The target is a core-binding (CB) domain-containing protein from Thaumarchaeota archaeon RBG_16_49_8. Its binding site combines helical surfaces with neighbouring loops, and the binder is a nanobody of 119 residues. All structures and binding effects here are model predictions, so experiments might tell a different story.

Target sequence: MEKSVSDFESVQKWKEHLAPRVSHMAVENYLWALGVFCNWAKKNPDELILEMVKSASSEDFKTSSSSRIMAYQLQDRSTTKRSKALIVKALASFYENNRVTIGD

Starting nanobody: QVQLQESGGGLVQAGGSLRLSCAASGSTFGIFLMGWYRQAPGKLRELVAAIVSGGTTDYADSVKGRFTISRDNAKNTVYLQMNSLKAEDTAVYYCNALTSRRGGRRRYWGQGTQVTVSS

Folding the sequences together gives this model.
């Protein structure tokens, strides 16, 4: 059985950020959008983050996540223009809340 | 703050094996990922293996089938079993951890342990 995206640590962290800042419905729309993307990419949310942190450089996180989103925008043919816009927005939010900085 | 201490490096002949350990201490609540990177002279530090808190692992293509990462959650310790070592594996191996922080994640490094594979 496939796990819900909400079961992943990276998403729980993202939800904690979103909950006090946006409506409950907006949180649900973002979770749906991430789920659609995960199905398209054939990766779970933690795998998406793992993909972005392979480089030791924290500057590469922003470049790599932006490139992933751009590739999705160009290649996905399975969603409407409106749904794709929501998915892109949700991905940008998800990656930003999981971005890496150097300790100390 | 998280402190990482590597051990287990050394000199080994090609075809041999080593096991690296990395113990995390300090504020270890919420570690998302632990793993190993390596850096050879004149090269960029590259991912070797990682394990995410949910159990997902990843390996560099160059080590797949030869290296195995594992984790002992009770000890906050990650291990890298390195078999069938090659001269190309010679590098300083660094333990790495990604924590959870408000607004992102923090990356911590160990001081590194030298692995030298002689032919």
């Amino acid at each position: 059985m496939e796990k819900s995206v909400s079961d992943f640590e990276s998403v729980q962290k993202w939800k904690e950020h979103l909950a006090p800042r946006v409506s409950h419905m907006a949180v649900e729309n973002y979770l749906w959008a991430l789920g659609v993307f995960c199905n398209w990419a054939k990766k779970n949310p933690d795998e998406l983050i793992l993909e972005m942190v392979k480089s030791a450089s924290s500057e590469d996180f922003k470049t790599s996540s932006s490139s992933r989103i751009m590739a999705y925008q160009l290649q996905d043919r399975s969603t409407t223009k409106r749904s794709k816009a929501l998915i892109v927005k949700a991905l940008a939010s998800f990656y930003e809340n999981n971005r890496v900085t150097i300790g100390d | 703050q998280v402190q990482l201490q590597e051990s287990g490096g050394g000199l080994v002949q090609a075809g041999g094996s080593l096991r690296l350990s990395c113990a995390a201490s300090g504020s270890t609540f919420g570690i998302f990922l632990m793993g190993w990177y390596r850096q050879a002279p004149g090269k960029l530090r590259e991912l070797v293996a990682a394990i995410v808190s949910g159990g997902t692992t990843d390996y560099a293509d160059s080590v797949k089938g030869r290296f195995t990462i594992s984790r002992d959650n009770a000890k906050n310790t990650v291990y890298l079993q390195m078999n069938s070592l090659k001269a190309e594996d010679t590098a300083v191996y660094y333990c790495n951890a990604l924590t959870s922080r408000r607004g992102g994640r923090r990356r911590y490094w160990g001081q590194g342990t030298q692995v030298t594979v002689s032919s």

Numbering runs sequentially along each chain rather than following an antibody scheme. At the start, the binder's CDR1 and CDR2 loops face target Glu9 and the helix carrying Asp46, Leu50 and Lys54. Its CDR3 lies along target Lys13 and the stretch from Asn98 to Gly103, while framework residues cover target Val53, Lys54 and Ala56.

Every mutation is in the binder. Each candidate is compared with the parent, the best design so far, and its mutations are carried forward only if it becomes the new parent.

With T56D + R106S + R107E, is predicted binding tightened or loosened? Greatly loosened, by the look of it, and no reliable pose emerges. In the parent, binder Thr56 rests against target Glu47, Arg106 hydrogen-bonds to target Thr101, and Arg107 bonds to the backbone of target Val53 and Ser55. An aspartate beside a glutamate invites repulsion, and glutamate cannot donate hydrogen bonds as arginine does, but either explanation is an inference.

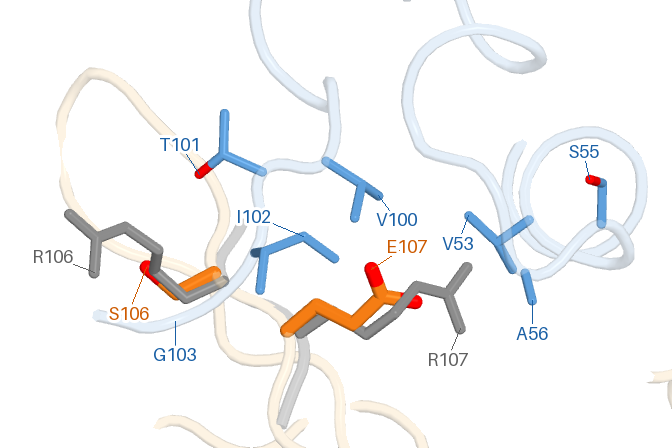
R107E and R106S laid onto the parent's pose near target Val53, Ser55 and Thr101, with old side chains gray, new ones orange and target residues blue. In every panel, a dashed line is a polar contact in that particular model; the text follows the consensus of the predictions, so the two can differ.

Is F32L + D58G + R102K likely to make the binder stickier? No, it is predicted to be far less sticky, and its placement becomes uncertain. Binder Phe32 loses the ring that lies against target Glu9, Asp46 and Ile49, and Asp58 loses the side chain that meets target Leu50 and Lys54. Binder Arg102 only grazes target Lys13 in the parent, so it seems the least likely cause.

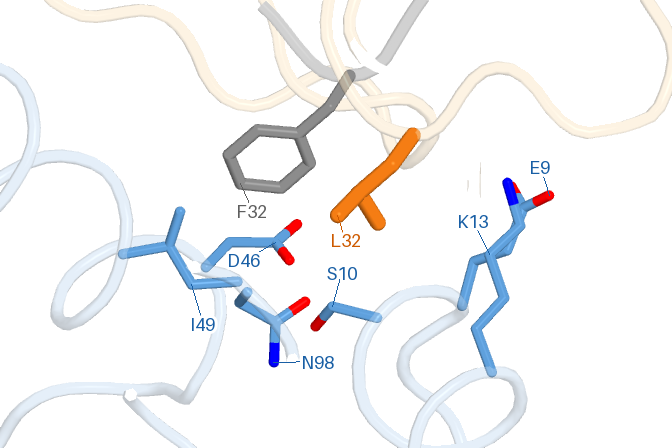
F32L beside target Glu9, Asp46 and Ile49.

Would you class D58A as enhancing, reducing or neutral for predicted affinity? Strongly reducing, with no dependable pose. Alanine can neither form the salt bridge from binder Asp58 to target Lys54 nor reach as far over target Leu50. This lone mutation shows that the CDR2 side chain matters to the prediction, without separating its charge from its packing.

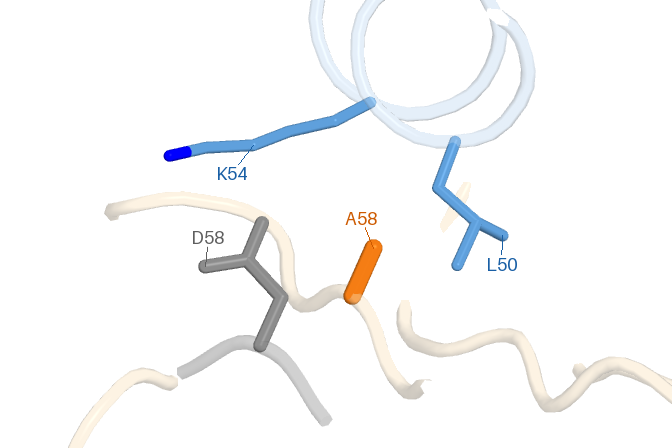
D58A beside target Leu50 and Lys54.

In your opinion, does V52T push predicted affinity up or down? Up, and this candidate becomes the parent. Binder Val52 in CDR2 simply leans on target Leu50. Threonine has nearly the same shape and keeps that contact, while adding packing and a hydrogen bond to target Asp46. Binder Thr56 also settles against both residues, although Arg107 loses some bonds to the target backbone. A small hydroxyl-bearing side chain seems to suit this boundary between greasy and acidic surface.

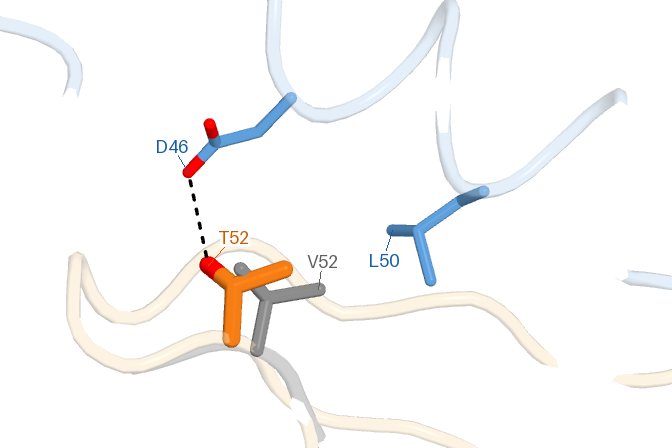
V52T beside target Asp46 and Leu50.

Does S53R + R105Y + R107Q give better predicted affinity than the parent has? No, poorer. Binder Arg53 gains a salt bridge to target Glu9, while Tyr105 gives up the one Arg105 makes there but keeps its hydrogen bond to target Asn98. Binder Gln107 lies against target Val100 and pairs with the nearby backbone. Elsewhere, binder Thr52 loses its hold on target Asp46, which may contribute, though no single mutation can be blamed.

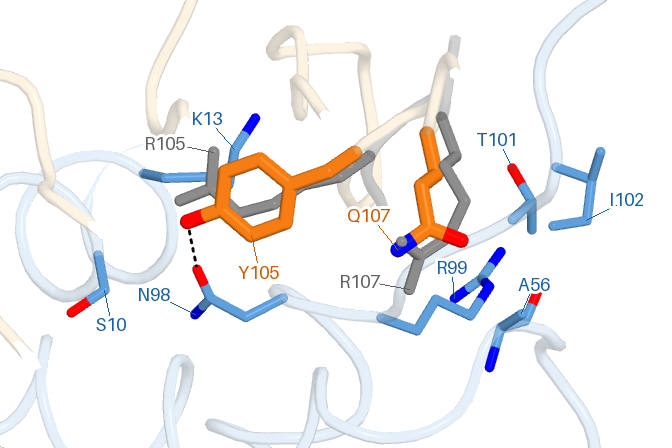
R105Y and R107Q near target Lys13, Asn98 and Thr101.

Is the target expected to be bound less tightly after S53H + T56L + R105E? Yes, much less tightly, and the model cannot settle on a pose. Binder Arg105 pairs with target Glu9 in the parent, so glutamate would turn attraction into repulsion. Leucine at binder position 56 also brings a larger greasy group toward target Asp46 and Glu47. Either could outweigh replacing binder Ser53, which scarcely reaches the target.

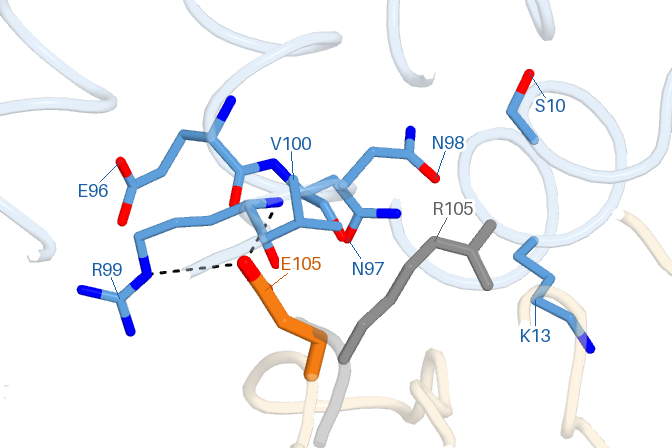
R105E near target Lys13, Asn98 and Arg99.

With F32Y + G104Y + R105Y, does modelled binding tighten or loosen? It tightens, giving a new parent. Binder Tyr32 keeps the packing of phenylalanine and adds a hydrogen bond to target Asp46. Binder Tyr104 adds contact with target Arg99 and Thr101. Binder Tyr105 retains the contacts with target Lys13 and Asn98 but forfeits the salt bridge to target Glu9, which now takes a hydrogen bond from binder Ser53. The gain belongs to the three mutations together.

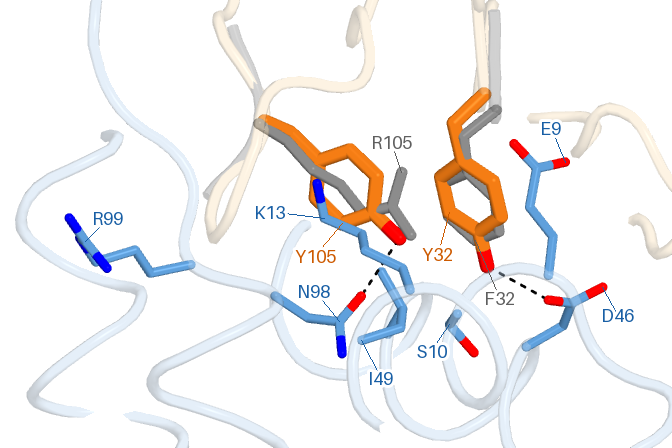
R105Y and F32Y among target Glu9, Lys13, Asp46 and Asn98.

Should L33I + S53R + Y104G make the binder stickier in the model? Yes, likely stickier, and it takes over as parent. Binder Ile33 sits on target Leu50 as leucine did, and Arg53 replaces a hydrogen bond to target Glu9 with a salt bridge, a plausible source of the gain. Glycine at binder position 104 sheds the tyrosine's packing but keeps the backbone bond to target Lys13, which binder Ser100 now also engages. The candidate improves even though binder Asp58 loses its salt bridge to target Lys54.

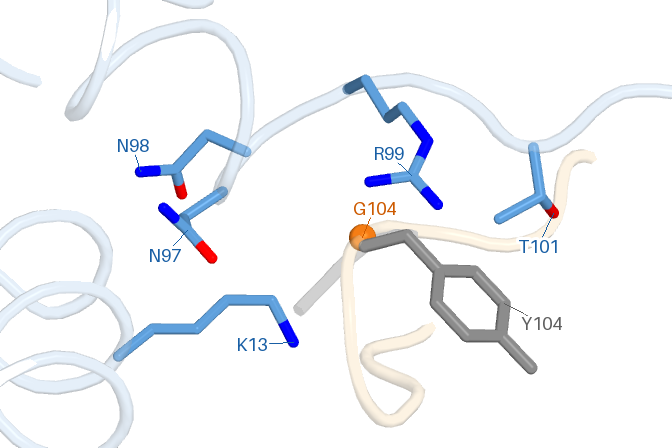
Y104G near target Lys13, Arg99 and Thr101.

Is Y105I predicted to be affinity-enhancing, affinity-reducing or neutral? Affinity-reducing. Isoleucine preserves this CDR3 position's backbone pairing with target Arg99 and Thr101 and touches target Val100. It loses the packing on target Lys13 and the hydrogen bond to target Asn98, both of which tyrosine and arginine provide. The position appears to want a long side chain with a polar end.

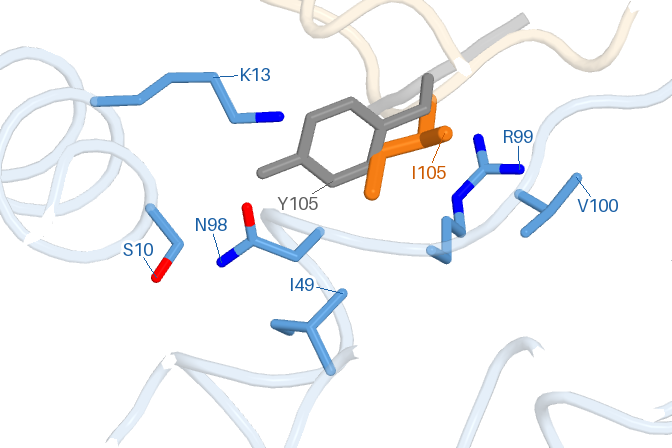
Y105I among target Lys13, Asn98 and Val100.

Which way would you expect I33A + T52W + R107F to push affinity? Sharply down, in the prediction, and the pose shifts. Binder Ala33 no longer reaches target Leu50, and bulky Trp52 cannot keep the threonine's hydrogen bond to target Asp46. Binder Phe107 trades bonds to target Val53, Ser55 and Ser58 for greasy contacts. The shift also brings binder Asp58 near the like-charged target Glu47, so the added hydrophobic surface seems to come at the expense of fit.

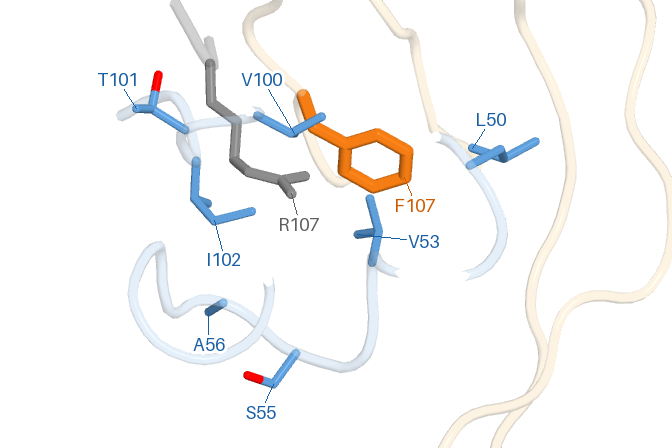
R107F among target Leu50, Val53, Val100 and Ile102.

Does S100G + G103Y + R106Y improve on the parent's computed affinity? No, affinity is poorer. Binder Ser100 loses its hydrogen bond to target Lys13, and Tyr103 touches target His17 instead of making the glycine's backbone bond to target Arg99. Binder Tyr106 moves the contact at that position from target Asp104 to Gly103. The new rings apparently do not repay the lost hydrogen bonds.

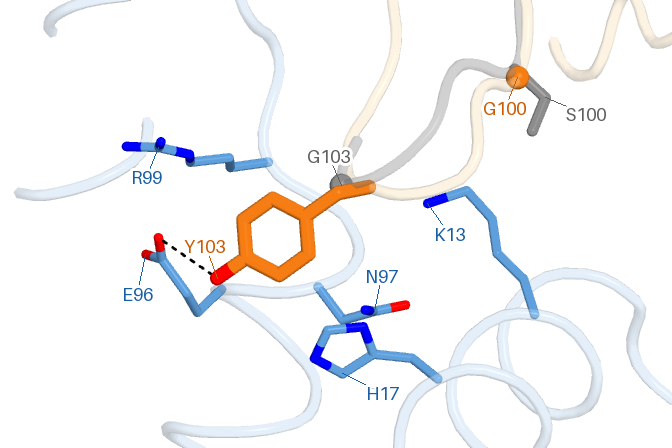
G103Y and S100G near target Lys13, His17 and Arg99.

Will predicted binding be less tight after T56Y + G103E + Y105Q? Yes, by a wide margin. Binder Tyr56 reaches target Phe8 and Asn44 but abandons Asp46 and Leu50, and binder Glu103 finds no lasting partner. Binder Gln105 touches only target Val100, without the backbone pairing to target Arg99 and Thr101. With CDR2 and CDR3 disturbed together, the damage cannot be apportioned.

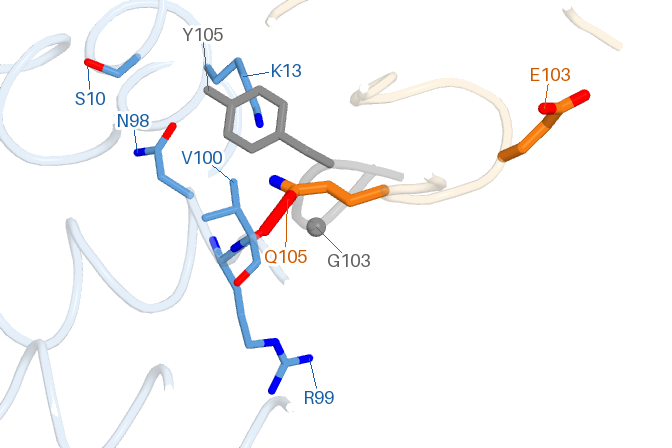
Y105Q and G103E near target Lys13, Asn98, Arg99 and Val100.

Does Y32S tighten or loosen binding in the model? It loosens it considerably. Serine hydrogen-bonds to target Glu9, but gives up the tyrosine's packing across target Glu9, Ser10, Asp46 and Ile49 and its bond to Asp46. Several CDR3 contacts with target Lys13 disappear too. This single mutation suggests that the ring both fills the space between target helices and steadies the neighbouring binder loop.

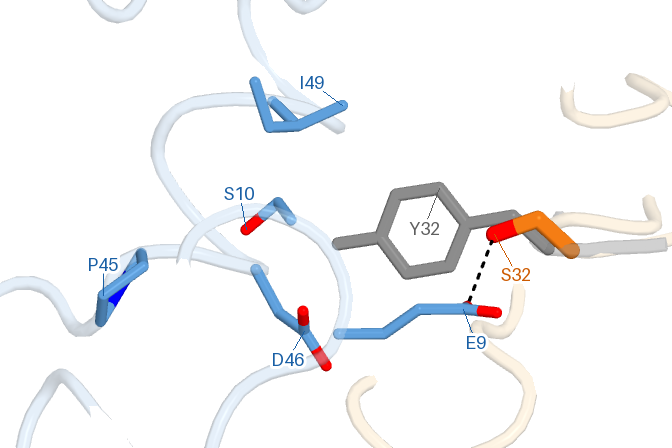
Y32S among target Glu9, Ser10, Asp46 and Ile49.

Is A50V + T52I + G104Q expected to yield a stickier binder? No, a far less sticky one. Binder Val50 gains contact with target Leu50, but Ile52 packs without hydrogen-bonding to target Asp46, and Gln104 lacks the glycine's backbone bond to target Lys13. The salt bridge from binder Asp58 to target Lys54 returns without rescuing the candidate. The result fits a preference for a hydroxyl at binder position 52, without isolating it.

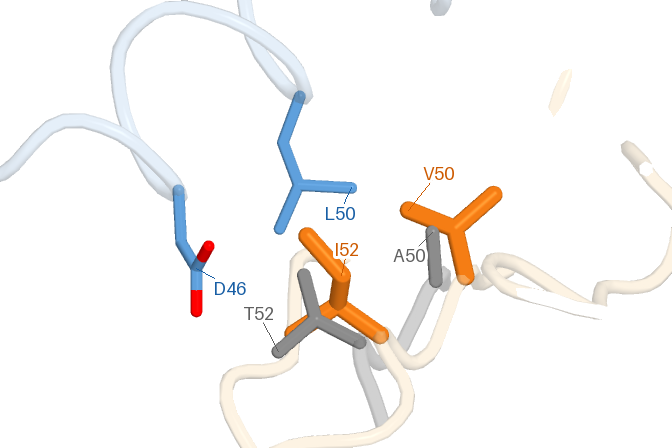
T52I and A50V beside target Asp46 and Leu50.

How would you classify Y32N + T52A + G103L for predicted affinity: enhancing, reducing or neutral? Heavily reducing. Binder Asn32 only brushes target Glu9, and Ala52 no longer reaches target Leu50, so both positions lose packing along with their hydrogen bonds to target Asp46. Binder Leu103 meets target Asn97 but drops the backbone bond to target Arg99. Shrinking binder position 32 may alone be enough, given the serine result.

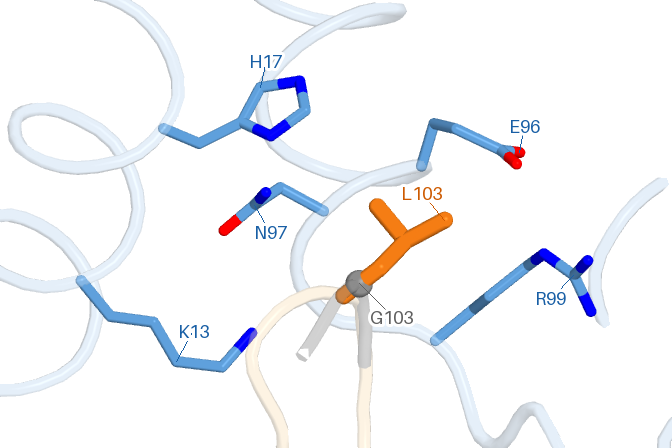
G103L near target Lys13, Asn97 and Arg99.

Do you think T56I + G104F + R107Y moves computed affinity up or down? Far down, with no trustworthy pose. Isoleucine lacks the hydroxyl with which binder Thr56 bonds to target Asp46, and tyrosine is unlikely to reproduce the bonds from binder Arg107 to target Val53, Ser55 and Ser58. An earlier parent tolerates a ring at binder position 104, which points tentatively to the other mutations.

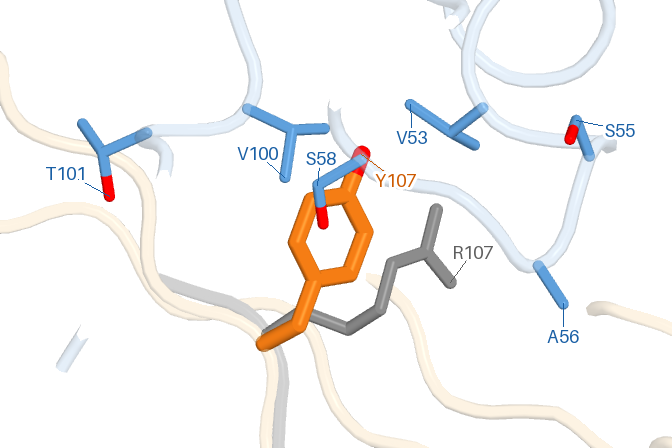
R107Y laid onto the parent's pose near target Val53, Ser55 and Ser58.

Is I33P + D58R + R101N predicted to have better affinity than the parent? No, much poorer. Binder Pro33 largely withdraws from target Leu50. Binder Arg58 bonds to the backbone of target Leu50 and Glu51, but places a positive charge near target Lys54. Binder Asn101 keeps the backbone bond to target Lys13, leaving repulsion and lost packing as the likelier explanations.

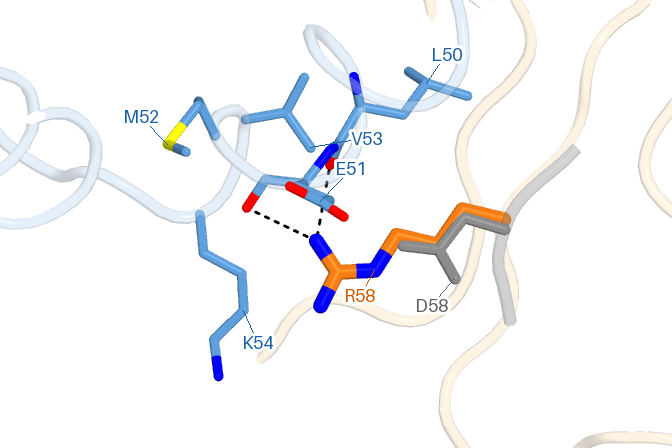
D58R near target Leu50, Glu51 and Lys54.

Does the model have the target bound less tightly after Y32H + S100N + R106D? Yes, less tightly. Binder His32 keeps the hydrogen bond to target Asp46, but its smaller ring packs only against target Glu9. Binder Asn100 bonds to target Glu9 instead of Lys13, and binder Asp106 bonds to target Thr101. The new polar contacts seem not to offset the reduced packing and the weaker grip on target Lys13.

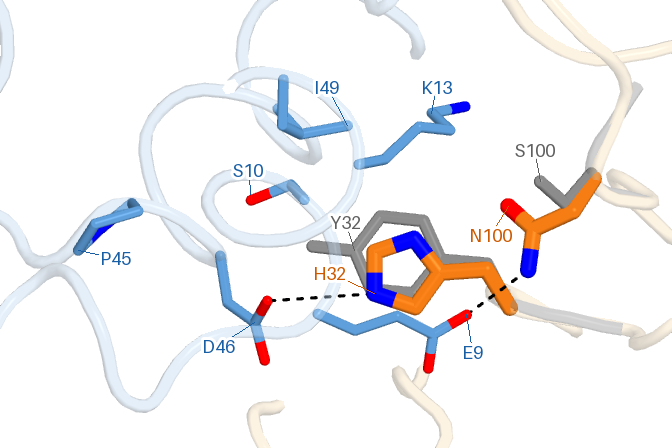
Y32H and S100N near target Glu9, Lys13, Asp46 and Ile49.

With Y32F + I33L + Y105F, is computed binding tightened or loosened? Greatly loosened, it seems. Both phenylalanines keep most of the packing, and binder Leu33 still meets target Leu50. However, binder position 32 loses its hydrogen bond to target Asp46, and position 105 its bond to target Asn98. Binder Thr56 and Ser100 lose hydrogen bonds as well. The tyrosine hydroxyls probably matter, although their separate contributions are untested.

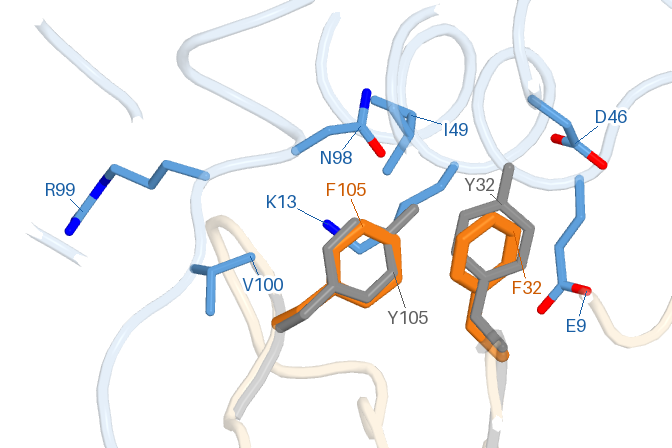
Y105F and Y32F among target Glu9, Lys13, Asp46 and Asn98.

The best design is the parent produced by L33I + S53R + Y104G, which differs from the start by F32Y + L33I + V52T + S53R + R105Y. It is predicted to bind far better than the starting nanobody, with a confidently modelled interface.

Final nanobody: QVQLQESGGGLVQAGGSLRLSCAASGSTFGIYIMGWYRQAPGKLRELVAAITRGGTTDYADSVKGRFTISRDNAKNTVYLQMNSLKAEDTAVYYCNALTSRRGGYRRYWGQGTQVTVSS

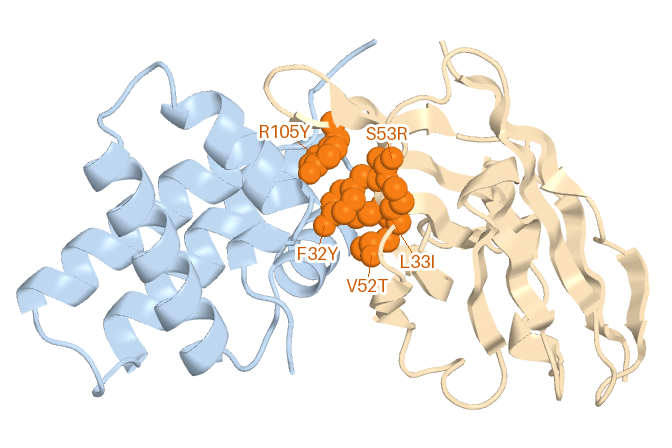
The whole final complex, with the target pale blue, the binder pale orange and side chains that differ from the start shown as orange spheres.

For this target, the predictions favor side chains that pack and hydrogen-bond at once. Binder Tyr32, Thr52 and Thr56 all bond to target Asp46, with the ring covering target Ile49 and the threonines joining binder Ile33 and Asp58 against target Leu50. Binder Tyr105 spans target Lys13 and Asn98 while its backbone pairs with target Arg99 and Thr101. Single mutations give the clearest support for a large ring at binder position 32, threonine at 52, a long polar-tipped side chain at 105 and keeping aspartate at 58.

With less direct evidence, the predictions also favor binder Arg53 opposite target Glu9, Arg107 beside the backbone of target Val53 and Ser55, and Ser100 and Gly103 in CDR3, with the framework left in place over target Ala56. They disfavor shrinking binder position 32 or 58, replacing the key hydroxyls with purely greasy groups, and placing like charges near target Glu9, Glu47 or Lys54.